Q: The target is immunity protein 22 of a Chryseobacterium polymorphic toxin system, or possibly one domain of it. Where does the nanobody sit on it?

A: It is modelled against strands near both ends of the target chain, plus neighbouring strands and loops. All structures and effects here are computed predictions, untested by experiment.

Q: Here is the target: MIFHSKRKFKLWAYTVSHNSLLLRSYLQFPDEEGYSNETSYNIDMEFLFVEYIEVKSALDSISISIMEKEELSVDLKEKFDSFRGKIFEILSGKKKYYIIADSLIIGRNKWVREDRVFNHDLNLHHDEILVSIPH

And the starting nanobody: EVQLVESGGGLVQPGRSLTLSCAASGFTVSTDYMGWYRQAPGKQRELVAAIYKKYANYADSVKGRFTISRDNAKNSIYLQMNSLRPEDTALYYCARRDFDENGDPKNYWGQGTQVTVSS

Predicted structure:
Amino acid sequence: MIFHSKRKFKLWAYTVSHNSLLLRSYLQFPDEEGYSNETSYNIDMEFLFVEYIEVKSALDSISISIMEKEELSVDLKEKFDSFRGKIFEILSGKKKYYIIADSLIIGRNKWVREDRVFNHDLNLHHDEILVSIPH
Amino acid sequence: EVQLVESGGGLVQPGRSLTLSCAASGFTVSTDYMGWYRQAPGKQRELVAAIYKKYANYADSVKGRFTISRDNAKNSIYLQMNSLRPEDTALYYCARRDFDENGDPKNYWGQGTQVTVSS
Repeated sequence: MIFHSKRKFKLWAYTVSHNSLLLRSYLQFPDEEGYSNETSYNIDMEFLFVEYIEVKSALDSISISIMEKEELSVDLKEKFDSFRGKIFEILSGKKKYYIIADSLIIGRNKWVREDRVFNHDLNLHHDEILVSIPH
Repeated sequence: EVQLVESGGGLVQPGRSLTLSCAASGFTVSTDYMGWYRQAPGKQRELVAAIYKKYANYADSVKGRFTISRDNAKNSIYLQMNSLRPEDTALYYCARRDFDENGDPKNYWGQGTQVTVSS
């Protein structure tokens, strides 16, 4: 497992230019119910060169791992045989979801309207990189 | 209890090599997000290299010079440091990267091992 959080993540953005996908747990503002230092920032999961997307639009409580092909059941090996990227398994509750992509960056930031996927602005810098899985 | 014990630091001349070791107990390194961090005097602690399964990533400043590796039988991770430079001088920490319920970093740290690169 490379990351886990009980925060809610939403399918936030996708762009075809680099097949980039953003799952975001959006920050709270100080006047919102449940605001704390721990909710004052976004957590952004940025997948690049995405080949396969199997997620709900919103995920509660997530754990993320990379599955090696040897670790897959026969059915999943057949399902994913044509893809070349890394198999990211997302556990949310008792259900498993999958994204196949070349890389993953998980970062936190305080951007209200910006992101590095929809805006195509890779000059934006996260306040902290939590996870980096390179190509 | 999670414990991480670093070793292999020392004083070396520029251009030389060192291997840092980190022995882990209380967990298994094989499936965890593990890393080497360093902190120079007056600077923030920074990630040097991380390993998760067969995937490794490196800070730009050490790419091509440093190699992270794992020995599952010894429950240990290593940092091979080649072509050392004075700016590599720092206290080097082994870490198990974990996260709390909110996704905030909750690392388990070793005590650190000093690397000093000086002529």

Numbering runs sequentially along each chain, without an antibody scheme. What happens with the nanobody edits Lys54→Glu in CDR2 and Asn102→Gly in CDR3?

A: The pair ranks far lower than the start, our initial reference. Lys54 forms a salt bridge with target Glu68, and Asn102 rests against target Glu38. The variant has no reliable pose, so repulsion between the new glutamate and Glu68 is only a plausible contributor.

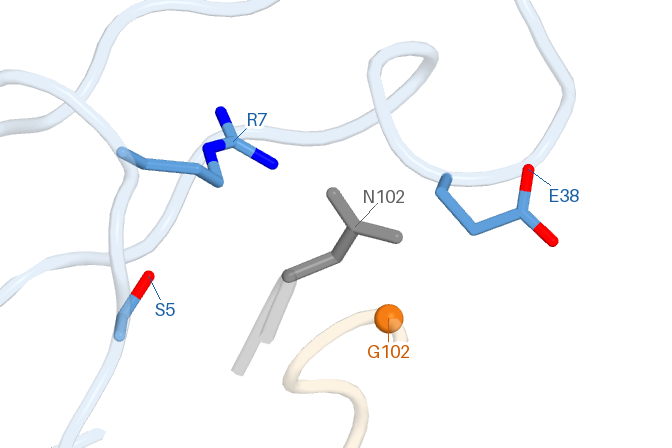
Asn102→Gly laid onto the reference pose near target Ser5, Arg7 and Glu38, with the old side chain gray, the new orange and target residues blue. Only one of the repeated predictions is pictured each time, with dashes for its possible hydrogen bonds; the discussion ignores those that don't recur across predictions.

Q: What about Ala56→Val with Asn57→Phe, both in CDR2?

A: They are expected to hurt. Ala56 grazes target Pro134, while Asn57 lies against it. Larger side chains may crowd this spot, though their placement is uncertain.

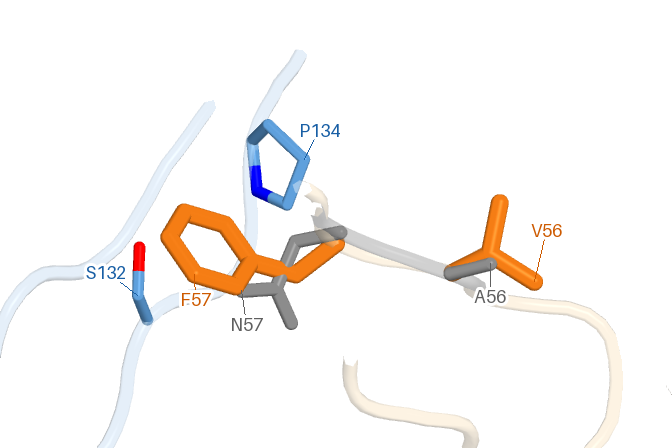
Ala56→Val and Asn57→Phe near target Ser132 and Pro134.

Q: And Tyr52→Trp in CDR2 with Asp104→Tyr in CDR3?

A: This step is predicted to destabilize the complex greatly. Tyr52 nestles among target Met1, Ile2, Ile66 and Ile133, while Asp104 hydrogen-bonds to target Tyr41 and pairs with Arg108. Added bulk or lost charge could be responsible, but no dependable structure emerges.

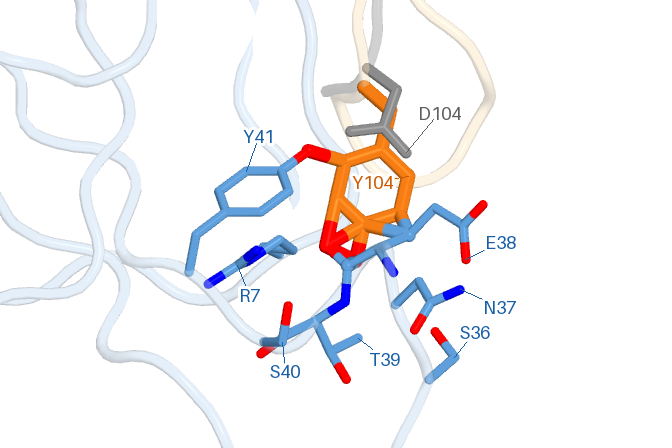
Asp104→Tyr near target Arg7, Glu38 and Tyr41.

Q: How do Lys53→Phe in CDR2 and Asp98→Tyr in CDR3 fare?

A: They rank far lower. Lys53 bonds to the backbone of target Ile66 and salt-bridges Glu71, and Asp98 hydrogen-bonds to target His4. The new arrangement is unresolved, but the aromatic rings probably cannot replace these polar links.

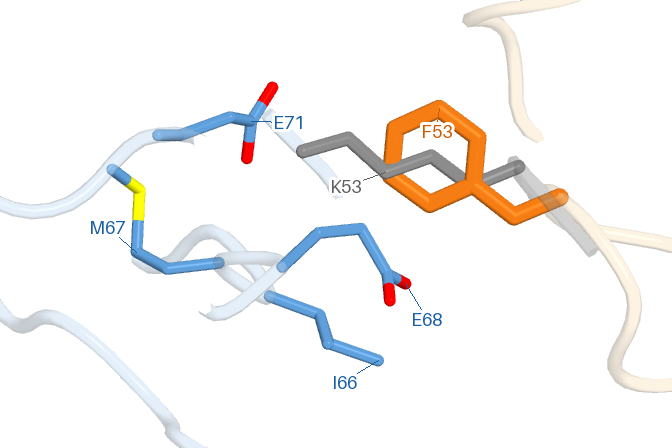
Lys53→Phe near target Ile66, Glu68 and Glu71.

Q: What does Ala56→Val do alone?

A: It is expected to reduce affinity, so the earlier pair's decline need not come from Phe57. No trustworthy pose shows why, although branched valine may fit the loop less well than alanine.

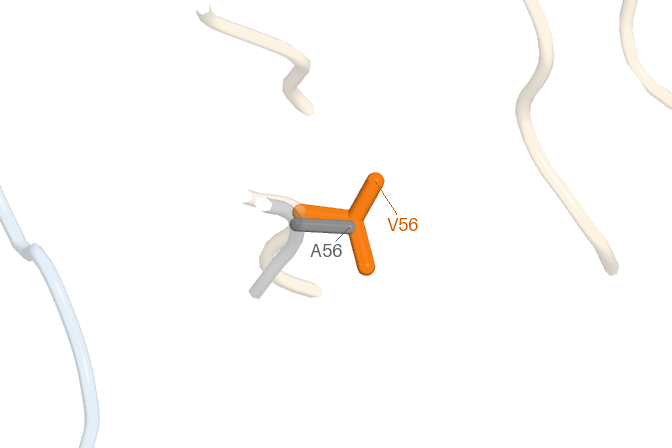
Ala56→Val in the binder's CDR2.

Q: What of Tyr52→Leu with Pro105→Tyr in CDR3?

A: A large drop in affinity is expected. The edits replace the ring in the target's hydrophobic patch and a rigid proline lying on target Leu130. Either could matter, and the variant cannot be placed with confidence.

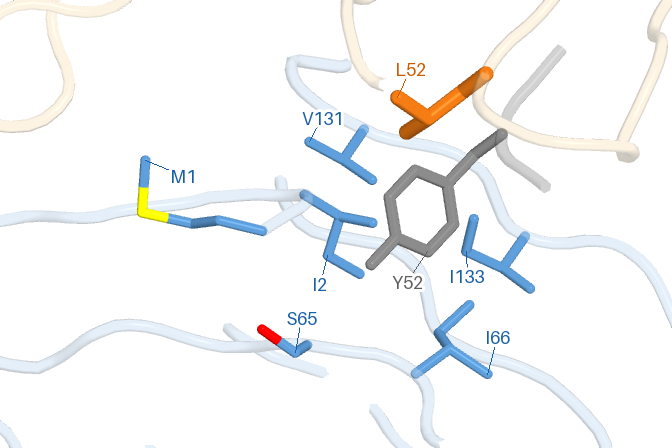
Tyr52→Leu near target Met1, Ile2, Ile66 and Ile133.

Q: And Glu101→Asp with Pro105→Leu, both in CDR3?

A: These rank lower. Glu101 holds target Lys6 through a backbone hydrogen bond, packing and a salt bridge. Shortening it, or loosening the loop over target Leu130, might be costly, but the new contacts are unknown.

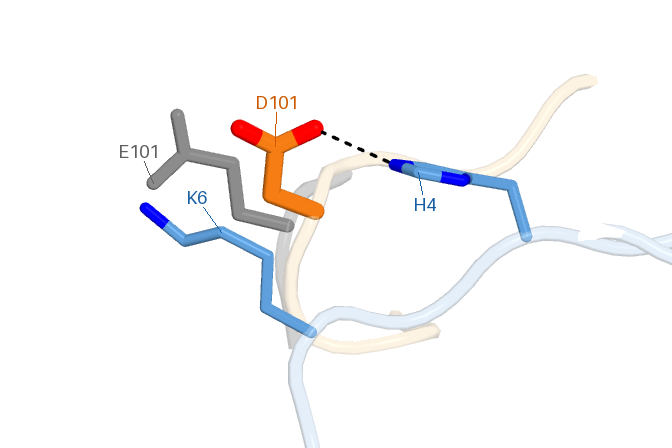
Glu101→Asp near target His4 and Lys6.

Q: What follows from Gly103→Leu in CDR3?

A: The rank is about unchanged, and the start remains the reference. Glycine skims target residues including Phe3, His4 and Leu130, whereas leucine finds no steady partner. The pose shifts: binder Tyr33 gains contacts with target Met1, Ile2 and Ile133, while CDR3 loses backbone bonds to target His4 and Lys6. These changes may cancel.

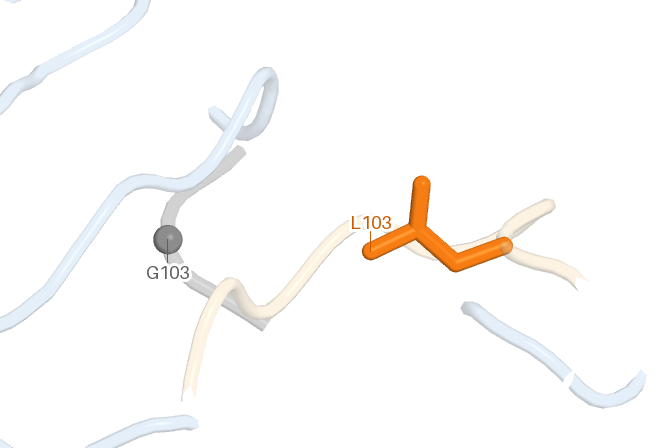
Gly103→Leu, with the old binder laid onto the new pose.

Q: How about Asn57→Lys with Phe99→His in CDR3?

A: That is expected to hurt badly. In the reference, Asn57 meets target Pro134, and Phe99 covers target Phe3, Leu130 and Val131. Both edits alter residues facing nonpolar surfaces, but without a credible pose or separate variants, neither can be blamed.

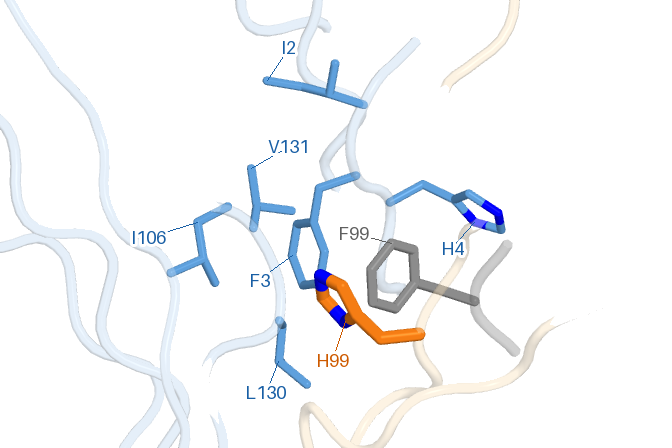
Phe99→His laid onto the reference pose near target Phe3, His4, Leu130 and Val131.

Q: And Tyr55→Phe in CDR2 with Glu101→Asp?

A: The combination is predicted to destabilize the complex. Tyr55 lies against target Ile66, Glu68 and Lys86 and hydrogen-bonds to Glu68. Losing its hydroxyl is a possible cause, though the pose is uncertain and the edits are not separated.

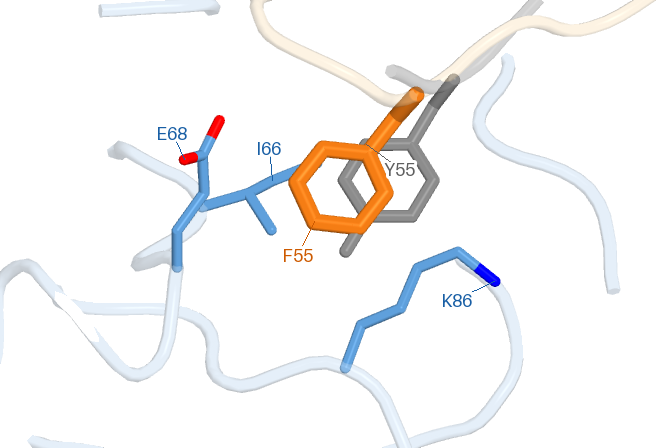
Tyr55→Phe near target Ile66, Glu68 and Lys86.

Q: What about Val29→Phe in CDR1 with Glu101→Asp?

A: This ranks higher and becomes the reference. Asp101 keeps glutamate's contacts with target Lys6, and position 29 has no steady target contact either way. Binder Tyr52 loses its bond to target Met1, while binder Asp104 escapes the like charge of target Glu38. Phe29 might support CDR1 from within the nanobody.

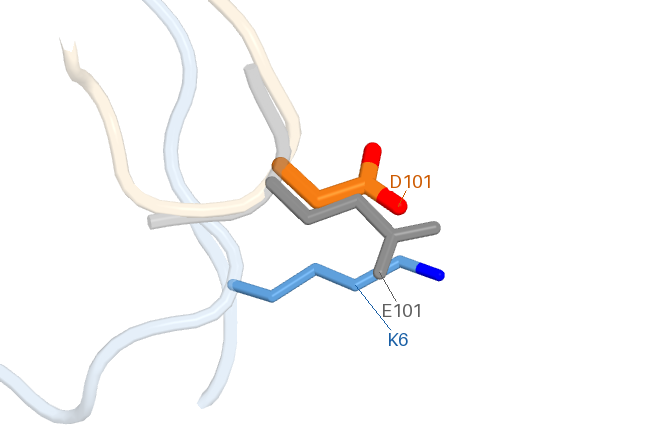
Glu101→Asp beside target Lys6.

Q: What does Asp32→Ala in CDR1 do?

A: It is expected to enhance affinity and is carried forward. The contacts do not explain this, since neither residue steadily touches the target. Binder Tyr33 and Tyr52 even lose hydrogen bonds to the target backbone at Ser132 and Ile66, respectively.

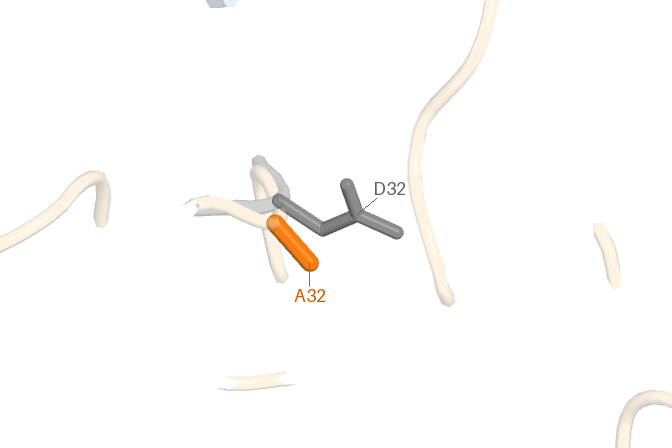
Asp32→Ala in the binder's CDR1.

Q: And going back with Asp101→Glu?

A: It ranks about level, so Asp101 stays. Both acids make the same contacts with target Lys6. This suggests that Phe29 drives the earlier gain, and that Pro105→Leu and Tyr55→Phe account for their pairs' losses.

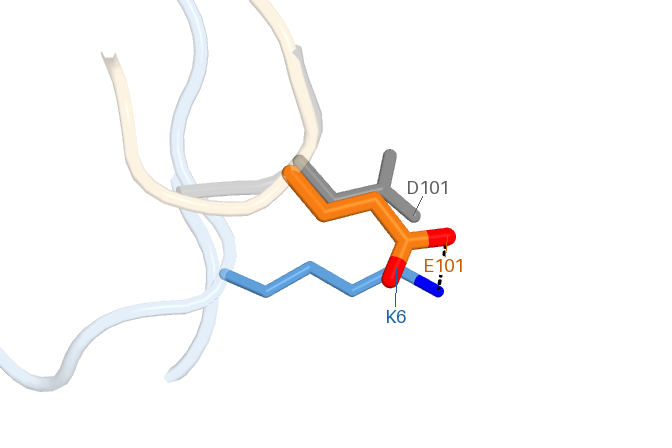
Asp101→Glu beside target Lys6.

Q: What if Asp101→Glu comes with Asn102→Thr?

A: Together they are expected to hurt. Thr102 still touches target Glu38 and adds a backbone hydrogen bond to target Ser5, but Glu101 lacks the salt bridge to target Lys6, and binder Lys53 comes off target Glu68. Since Asp101→Glu alone is neutral, threonine is the likelier cause, perhaps by reshaping the loop.

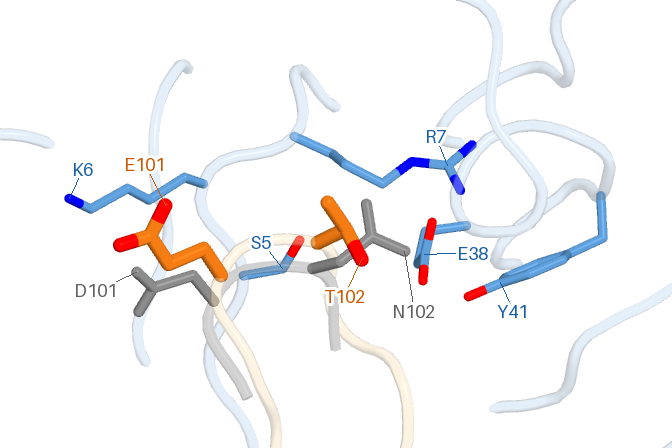
Asp101→Glu and Asn102→Thr near target Ser5, Lys6 and Glu38.

Q: How does Phe99→Asn fare?

A: It is predicted to stabilize the complex and joins the reference. Asparagine gives up target Leu130 and Val131 but keeps Phe3 and the bond from its own backbone to His4. It also settles against His4 and hydrogen-bonds to that residue's backbone, while binder Asn102 reaches target Arg7. A small amide may suit this strand's available backbone better than a ring does.

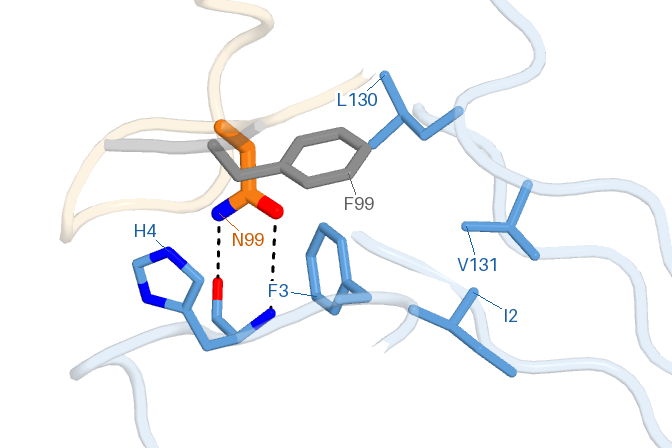
Phe99→Asn near target Phe3, His4, Leu130 and Val131.

Q: And Asp104→Leu?

A: Predicted affinity hardly moves, so Asp104 stays. Leucine lies against target Glu38, Tyr41 and Arg108, surrendering aspartate's hydrogen bond and salt bridge but avoiding its repulsion from Glu38. Along with gains and losses elsewhere in CDR3, the trade seems to balance.

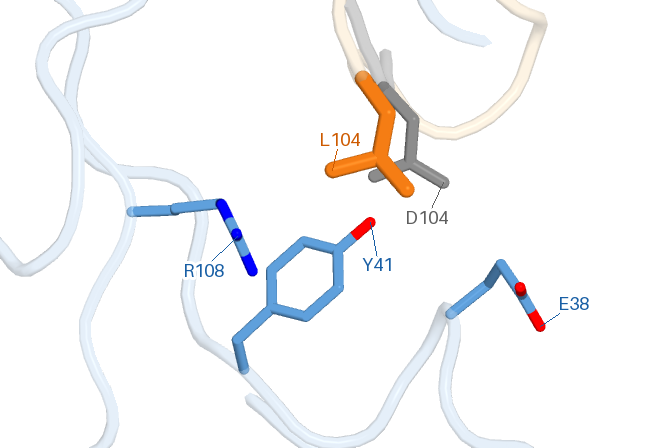
Asp104→Leu near target Glu38, Tyr41 and Arg108.

Q: What about Asp101→Phe?

A: It ranks far lower. Phenylalanine keeps the backbone bond and packing with target Lys6 and also touches His4, but binder Asn102 loses links to target Ser5, Arg7 and the Glu38 backbone. The ring may disturb the loop. Removing an acid near Lys6 may matter too, although this reference shows no salt bridge there.

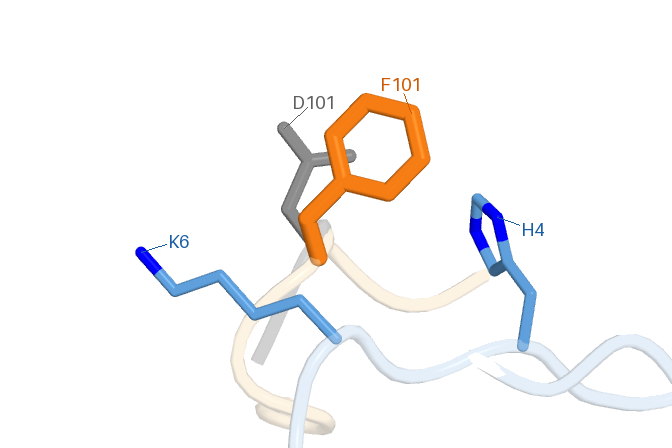
Asp101→Phe near target His4 and Lys6.

Q: And Tyr55→Arg?

A: This is expected to reduce affinity sharply. Arginine salt-bridges target Glu68, but loses tyrosine's contact with target Ile133 and brings positive charge beside target Lys86. Binder Lys54 also loses its own bridge to Glu68, so the edit appears to relocate a salt bridge while adding repulsion.

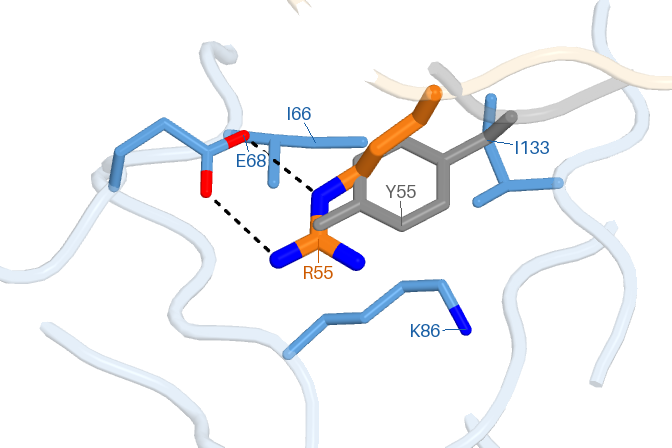
Tyr55→Arg near target Ile66, Glu68, Lys86 and Ile133.

Q: Which design ranks highest overall?

A: The one carrying Val29→Phe, Asp32→Ala, Phe99→Asn and Glu101→Asp. It ranks far above the start, with a confidently predicted interface. Its sequence is: EVQLVESGGGLVQPGRSLTLSCAASGFTFSTAYMGWYRQAPGKQRELVAAIYKKYANYADSVKGRFTISRDNAKNSIYLQMNSLRPEDTALYYCARRDNDDNGDPKNYWGQGTQVTVSS

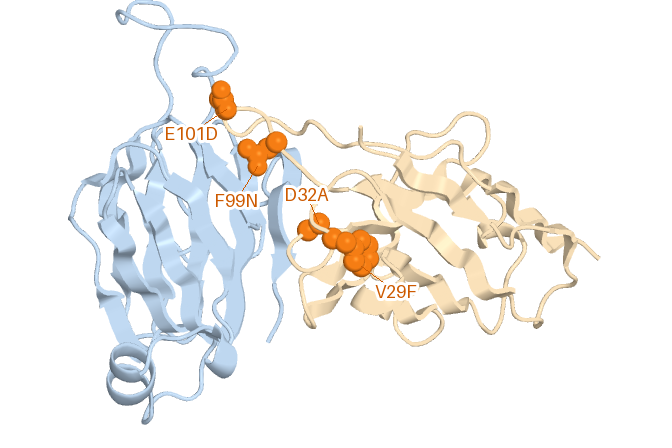
The final complex, with the target pale blue, the binder pale orange and side chains that differ from the start as orange spheres.

Q: What does this target want from a binder?

A: In CDR2, the predictions favor Tyr52 and Tyr55 over the hydrophobic surface around target Ile66, Lys53 and Lys54 facing target Glu71 and Glu68, and a small residue at 56. The evidence for positions 52 to 54 comes only from paired edits.

In CDR3, they favor hydrogen bonding along target His4 to Lys6, with asparagine at 99, either acid at 101 and asparagine at 102. Pro105 on target Leu130 seems worth keeping, while 104 accepts aspartate or leucine. In CDR1, Thr31 and Tyr33 engage the target's two ends, and Ala32 and probably Phe29 help without steady contact.

The predictions argue against valine at 56, phenylalanine at 101, arginine at 55 beside target Lys86 and, less certainly, an acid facing target Glu68.